Client: The target is the tail fiber assembly protein from Arsenophonus.

Target sequence: MFRLFKAYTYTSDTHELLGPCDAYTDETHDILPFHTEKKPIDKKEGFAVVFNEQNQEWEYQEDHRGLVLFDTKSGQSVTLEKLGKVPAYLTPLAPESEFDVWDGEKWVKDVEAETLAKRQQLEGLKQQKLYEATKIITPLQDAVYLDMATEEEKTQLRNWTLYRLNLHRKDISTAPDIDWPIKPE

Starting minibinder: SSGMTDEEKLDFAEELLQALEDEVDNMPIFFGEKAAKEAGRRLERMKEKALREVAKEHGVKVGDFSPEQYLEAMSNNARAFPKMYRETYKASQ

The predicted pose of the binder on its target:
């Protein structure tokens, strides 16, 4: 009734070969899950040996697990965790900057995007410096208007107003290197 | 057809039991260590139950089994094992 035979086990998730085992069949000839009588094909470097339950045969699948690759759309690194061919959207080439764009063969810097991003950063910084200067100038102006300013306050008003004017006139469209006016005192 | 000697019956019974024990030993890989420990306890109880049932059926003590009676007990145990295995798999999901 029972028959003992050599079988082979494979994983429940990927069906990757685990190894030989002693197995049995009863009068129904049912075999346990994740077992097969089929002898595995020989191990091969760069491949996993995987059981195809639909065909009832061992197959090779490319094994790139553990490789660190880069998504050609996002530039983000990806560690491969699944068997199979490397997806076409992944490359071993690392981008050098956040502005690199994949052209199908290599990363190419989008200089216009980089220039625009840099100009936006500099415009924000310029506006922050202007706001800071205005906060200092306003009470000094009030003091002069009311004839209550000290000589020191009059000097500070002149220096800070000149600084703010130089800031306002600074052309940032020619980035990346801006020689910012030096703050008074 | 029973062409087996008494020694062959005992050897085959022990091989059946060893195959089931090997399956339980592999269960940590498939189902995790907690489920595998429970399956080991269940296998031991199933073996004990199979021995008692054959003893009762034939009106003998387990220690007095003929080789054929021992093989019958181990065969009954092996026949019950696939259900336990599948239940262990389900519980581990």
């Amino acid at each position: 009734m029972f028959r003992l035979f050599k079988a082979y086990t494979y994983t429940s998730d990927t069906h990757e070969l685990l190894g030989p085992c002693d197995a049995y069949t009863d009068e129904t000839h049912d075999i346990l899950p994740f077992h097969t009588e089929k002898k595995p094909i020989d191990k091969k470097e760069g491949f996993a040996v995987v059981f195809n339950e639909q065909n009832q045969e061992w197959e090779y699948q490319e094994d790139h697990r553990g490789l660190v690759l880069f998504d050609t759309k996002s530039g983000q690194s990806v560690t491969l965790e699944k068997l199979g061919k490397v997806p076409a959207y992944l490359t071993p080439l690392a981008p050098e900057s956040e502005f690199d764009v994949w052209d199908g063969e290599k990363w190419v810097k989008d200089v216009e995007a980089e220039t625009l991003a840099k100009r936006q950063q500099l415009e924000g910084l310029k506006q922050q410096k202007l706001y800071e200067a205005t906060k200092i100038i306003t009470p000094l102006q009030d003091a002069v208007y009311l004839d209550m300013a000290t000589e020191e306050e009059k000097t500070q008003l002149r220096n800070w107003t000149l600084y703010r004017l130089n800031l306002h006139r600074k052309d940032i469209s020619t980035a990346p290197d801006i020689d910012w006016p030096i703050k008074p005192e | 057809s029973s062409g087996m000697t008494d020694e062959e019956k005992l050897d085959f019974a022990e091989e059946l039991l060893q195959a089931l024990e090997d399956e339980v030993d592999n269960m940590p890989i498939f189902f995790g260590e907690k489920a595998a420990k429970e399956a080991g306890r269940r296998l031991e109880r199933m073996k004990e139950k199979a021995l008692r049932e054959v003893a009762k059926e034939h009106g003998v003590k387990v220690g007095d089994f003929s080789p054929e009676q021992y093989l019958e007990a181990m065969s009954n145990n092996a026949r019950a094992f696939p259900k336990m295995y599948r239940e262990t798999y389900k519980a581990s999901q």

Consultant: All structures and outcomes here are computed predictions, not measurements.

Client: What does the first trial, Phe12His in the binder's first helix, do?

Consultant: Predicted binding is about the same, so the start remains the working design. Histidine lies against the target's Phe2 and Leu4 just as phenylalanine does, suggesting that either flat ring can cover this nonpolar patch.

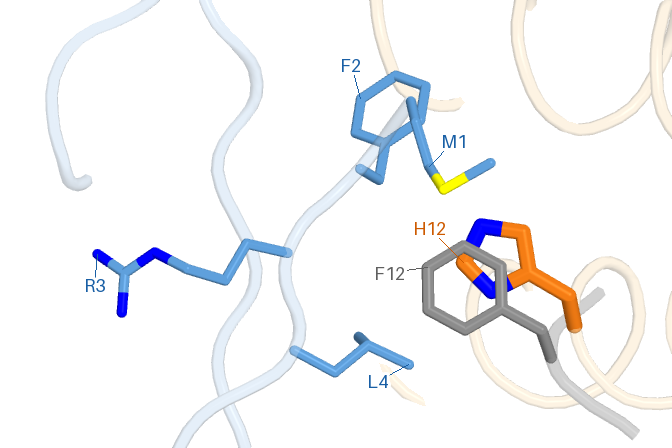
Phe12His near target Phe2 and Leu4, with the old side chain gray, the new one orange and target residues blue. Only one of the repeated predictions is pictured each time, with dashes for its possible hydrogen bonds; the text goes by what most predictions agree on, which may be fewer bonds.

Client: And Glu23Ser, further along that helix?

Consultant: It is expected to be a comparable binder and is not kept. Glutamate touches target Leu32 and hydrogen-bonds to His35, while the short serine hardly reaches either. That hydrogen bond appears dispensable.

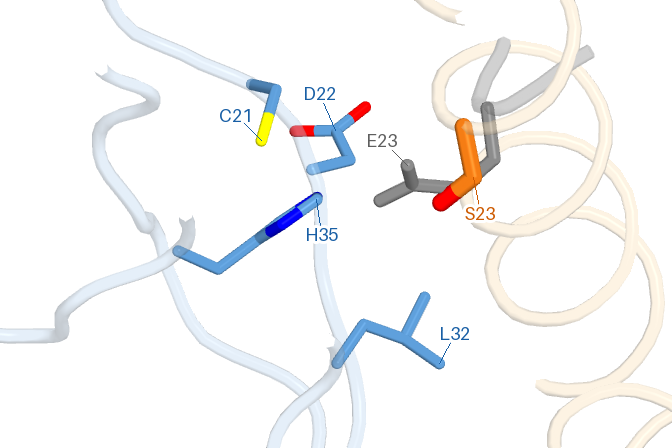
Glu23Ser with target Leu32 and His35.

Client: What about Glu15Arg?

Consultant: No real change in binding is predicted, and Glu15 stays. Both side chains rest against target Leu4, probably through their carbon stems, which would make the sign of the charge unimportant.

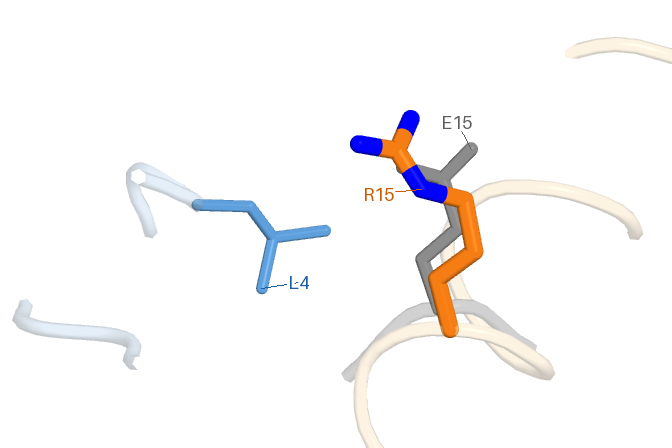
Glu15Arg beside target Leu4.

Client: How does Phe12Tyr+Leu16Tyr fare?

Consultant: This variant is expected to be a weaker binder and is dropped. Originally both residues meet target Phe2, and binder Phe12 also meets Leu4. With two tyrosines, the binder cannot be placed reliably. Extra bulk and hydroxyls may suit this oily patch poorly, but neither substitution can be singled out.

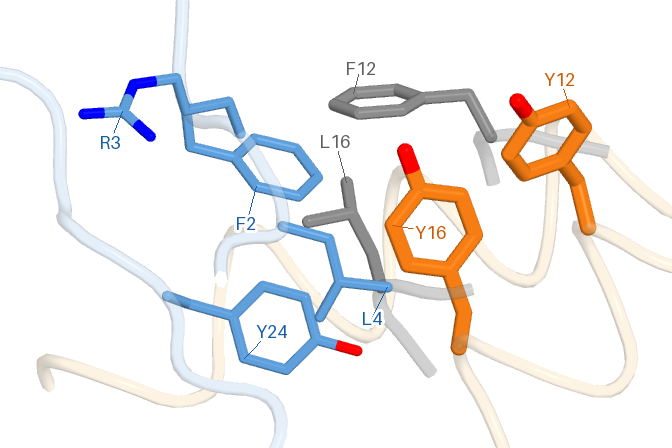
Phe12Tyr+Leu16Tyr with target Phe2, Leu4 and Tyr24.

Client: What comes of Phe30Val+Tyr89Asn, in the first and third helices?

Consultant: A far stronger binder is expected, and it becomes the working design. Valine gives up phenylalanine's contact with target Thr9, keeps Leu18 and Phe34, and gains backbone hydrogen bonds to Ser12. Binder Phe31 now reaches Ser12 too, while Asn89 touches target Phe34 as the tyrosine did. The smaller valine may let the backbones approach, though this trial cannot divide the credit.

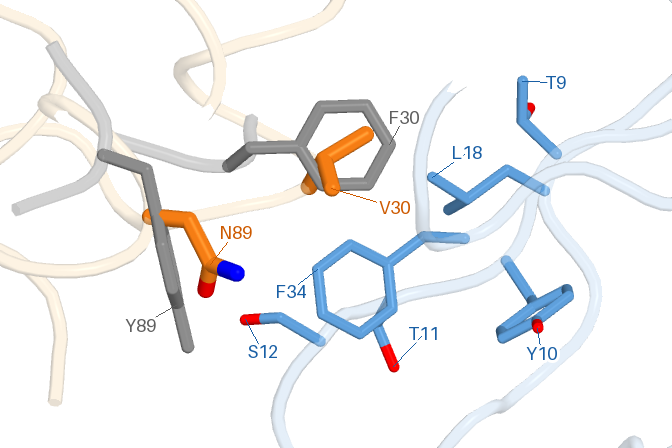
Phe30Val+Tyr89Asn with target Thr9, Ser12, Leu18 and Phe34.

Client: And Leu20Met, in the first helix of that design?

Consultant: Expect a weaker binder, so Leu20 stays. Methionine reaches target Tyr24, where leucine has no consistent contact in this design. However, binder Val30 loses its backbone-to-backbone bond with target Ser12, and binder Phe31 and Phe81 leave target Ser12 and Leu32, respectively. The local gain may shift the wider fit.

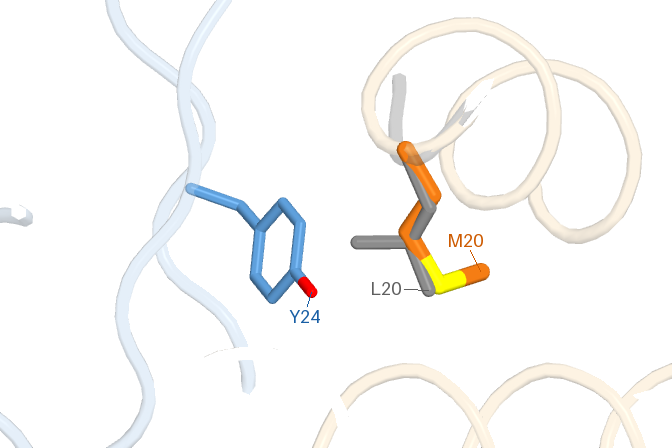
Leu20Met beside target Tyr24.

Client: What does Asn26Arg+Asn89Tyr do?

Consultant: The result is expected to be a stronger binder, and both substitutions carry forward. Asn26 has no stable partner, whereas the long arginine reaches from the first helix to target Thr9 and Cys21. The restored Tyr89 touches target Ser12 as well as Phe34. Either could supply the gain, which comes despite binder Arg79 losing its salt bridge to target Glu27.

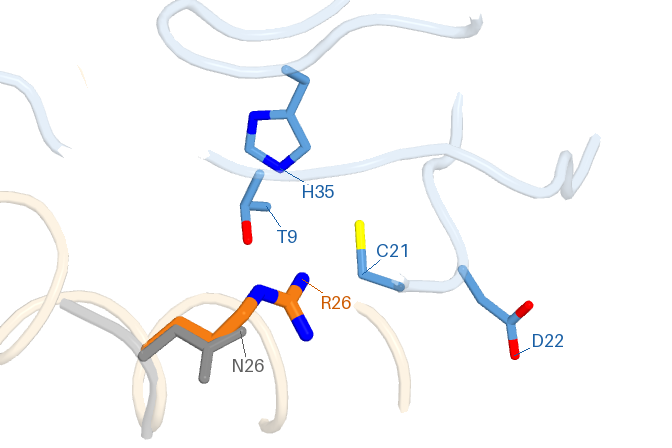
Asn26Arg with target Thr9 and Cys21.

Client: How about Ala19Ile, in the first helix?

Consultant: It is expected to be a stronger binder and becomes the working design. Alanine only grazes target Leu4 and Asp22, while isoleucine settles against Asp22, Ala23 and Tyr24. The larger hydrophobic side chain probably fills spare room. Binder Arg79 also regains its salt bridge.

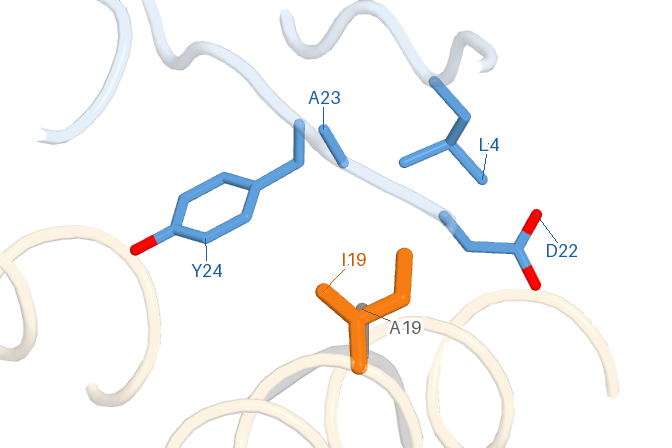
Ala19Ile with target Leu4, Asp22, Ala23 and Tyr24.

Client: And Leu16Ile+Ser75Leu?

Consultant: Predicted binding holds level, so neither is adopted. Position 16 keeps target Phe2 and trades Tyr24 for Leu4. Position 75, in the third helix, touches Phe2 as either serine or leucine, so its added bulk finds no new partner.

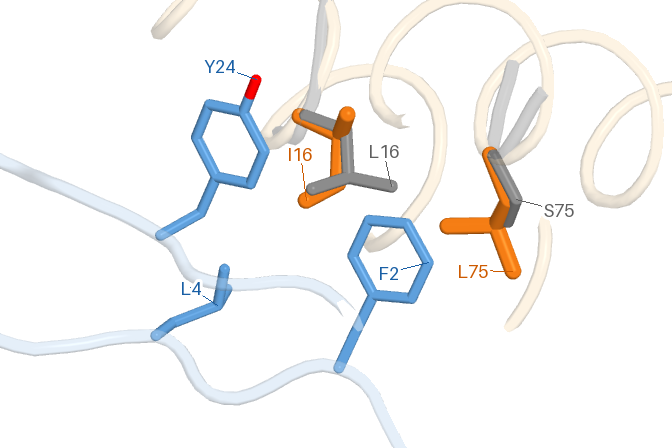
Leu16Ile+Ser75Leu with target Phe2, Leu4 and Tyr24.

Client: What happens with Glu15Asp+Ile29His?

Consultant: An equivalent binder is expected, and the working design stands. The shorter aspartate nearly loses target Leu4, while histidine takes over isoleucine's contact with target Leu18. Both first-helix positions seem tolerant.

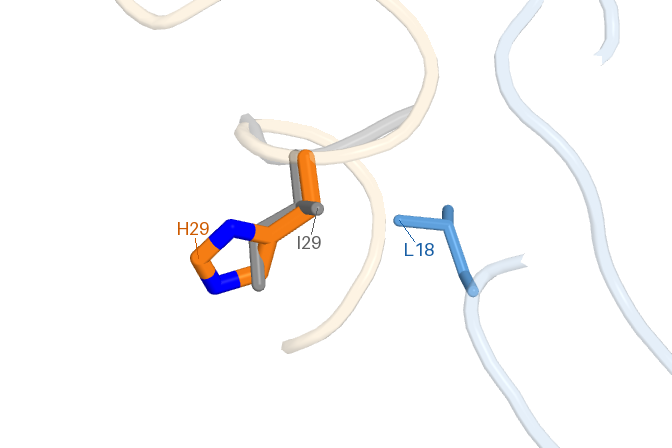
Ile29His beside target Leu18.

Client: What about Ala78Glu, in the third helix?

Consultant: That is expected to be a weaker binder and is set aside. Alanine nestles against target Phe2 and Tyr24, with a backbone hydrogen bond to Tyr24. Glutamate keeps only Phe2, and neighboring Arg79 switches its salt bridge from target Glu27 to Asp26. A long, charged side chain probably fits badly against these rings.

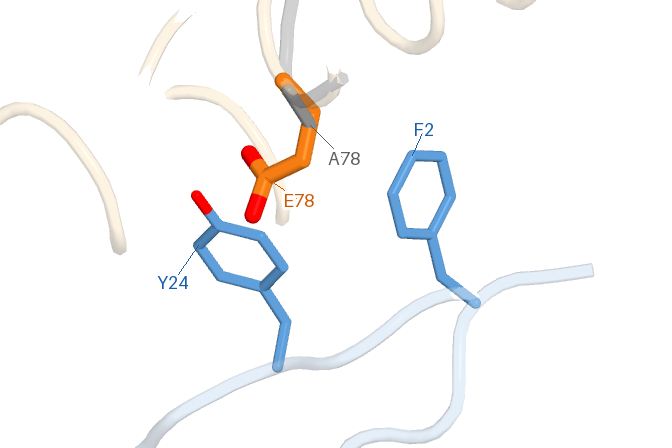
Ala78Glu with target Phe2 and Tyr24.

Client: And Tyr85Asp+Tyr89Ile, in the same helix?

Consultant: A far weaker binder is predicted, so both tyrosines stay. Tyr85 covers target Leu32 and Pro33 and hydrogen-bonds to the Pro33 backbone, whereas aspartate scarcely reaches them. Ile89 keeps target Phe34 but exchanges Ser12 for Pro33, and binder Arg79 loses its salt bridge. Replacing a ring with a short, charged group on a nonpolar surface plausibly hurts, though its share is unknown.

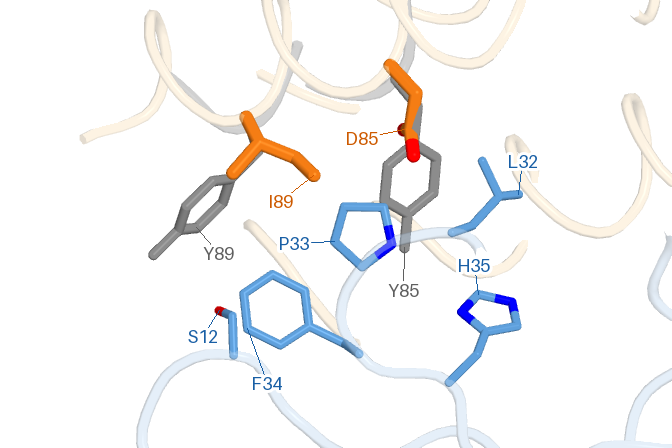
Tyr85Asp+Tyr89Ile with target Ser12, Leu32, Pro33 and Phe34.

Client: How does Phe12Pro+Arg79Phe compare?

Consultant: It is expected to be a weaker binder and is not kept. Proline loses phenylalanine's hold on target Phe2 and Leu4 and may distort the helix. Phe79 retains target Phe2 but lacks arginine's contact with Asp26 and salt bridge to Glu27. Either loss could be responsible.

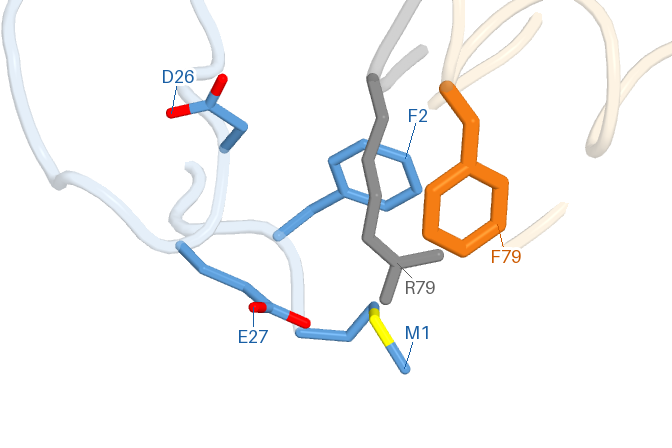
Arg79Phe with target Phe2, Asp26 and Glu27.

Client: What of Phe31Asp+Ser75Ile?

Consultant: Predicted binding is far weaker, and the pair is dropped. In the working design, Phe31 touches target Phe34 and Ser75 touches target Phe2. The variant's placement is too uncertain for contacts to explain the result. Since leucine is tolerated at 75, I suspect the charge beside Phe34, but isoleucine may contribute.

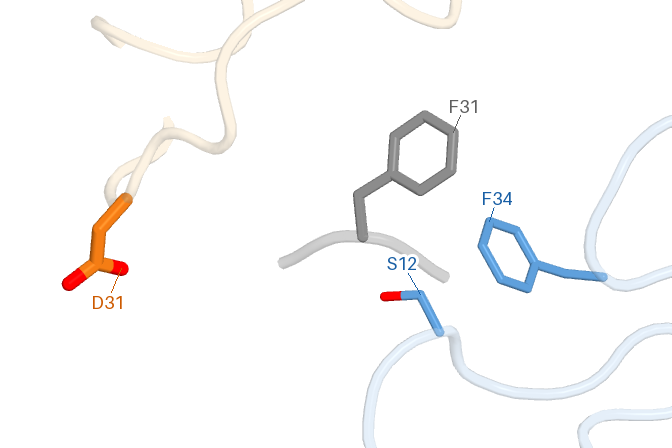
Phe31Asp, laid onto the earlier design's pose, with target Ser12 and Phe34.

Client: And Glu15Val+Ser75Leu?

Consultant: Expect much the same binding, leaving the working design unchanged. Valine only brushes target Leu4, which glutamate rests on, and leucine again meets target Phe2 as serine does. Making these positions hydrophobic brings no apparent benefit.

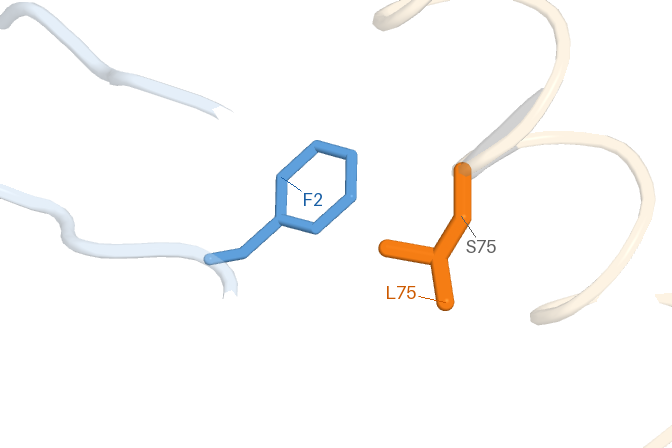
Ser75Leu beside target Phe2.

Client: What does Ile29Phe+Arg79Lys give?

Consultant: It is expected to be neither a stronger nor a weaker binder, and is not adopted. Phenylalanine replaces isoleucine against target Leu18. Lysine loses target Asp26 but preserves the Phe2 contact and Glu27 salt bridge, so it seems an adequate stand-in for arginine.

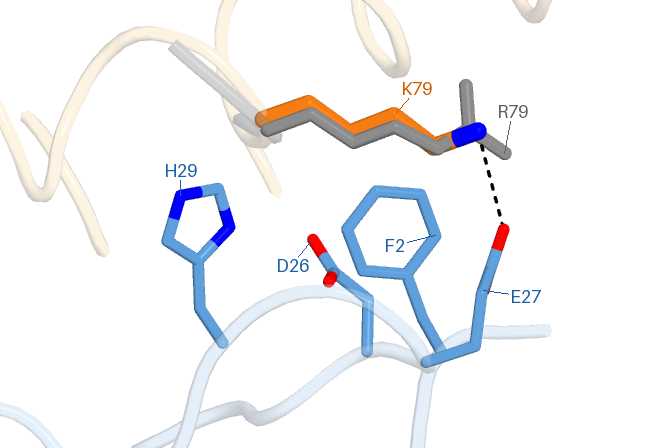
Arg79Lys with target Phe2, Asp26, Glu27 and His29.

Client: And Arg41Glu+Arg79Lys?

Consultant: Predicted binding is again similar, so neither is kept. Position 41, in the second helix, has no lasting target contact with either charge. Lys79 keeps the salt bridge to target Glu27 and adds a backbone hydrogen bond to His29, with no evident gain.

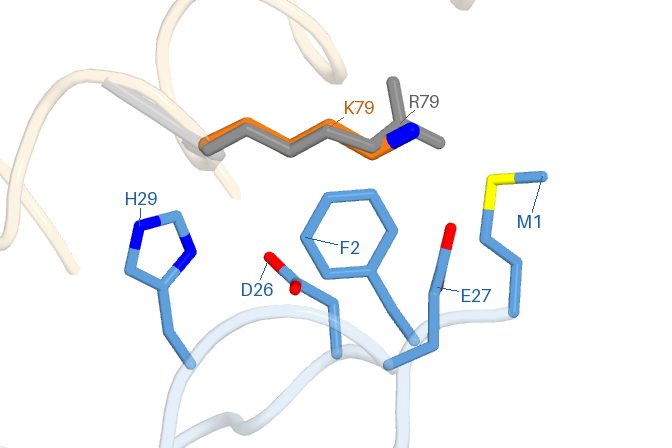
Arg79Lys with target Met1, Phe2, Asp26, Glu27 and His29.

Client: Which design is best overall?

Consultant: The one carrying Ala19Ile+Asn26Arg+Phe30Val, with position 89 back at tyrosine. It is expected to be a far stronger binder than the start, and its interface is modelled with confidence.

Final sequence: SSGMTDEEKLDFAEELLQILEDEVDRMPIVFGEKAAKEAGRRLERMKEKALREVAKEHGVKVGDFSPEQYLEAMSNNARAFPKMYRETYKASQ

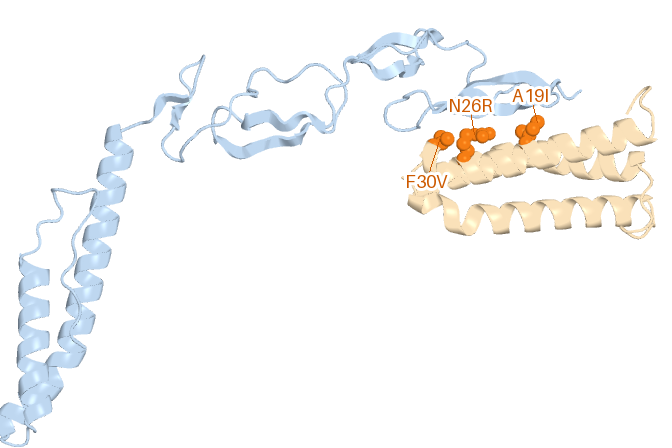
The final complex, with the target pale blue, the binder pale orange and side chains that differ from the start as orange spheres.

Client: So what does this target want from a binder?

Consultant: The predictions favor two helices covering the target's Phe2, Tyr24 and Leu32 to Phe34, largely with nonpolar side chains. On the binder's first helix, they favor a ring at 12, an aliphatic residue at 16, a space-filling isoleucine at 19 and leucine at 20. Paired substitutions also point to a long arginine at 26, a compact valine at 30 with its backbone bonded to target Ser12, and phenylalanine at 31.

On the third helix, they favor a small alanine at 78 and, again from paired substitutions, a positive charge at 79 near target Glu27 and tyrosines at 85 and 89. Binder positions 15, 23, 29 and 41 look permissive, and 75 accepts serine or leucine.

They disfavor methionine at 20, glutamate at 78, and tyrosines at 12 and 16 together. Less certainly, since each comes with a second substitution, they argue against proline at 12, losing the charge at 79, and aspartate in place of the rings at 31 or 85.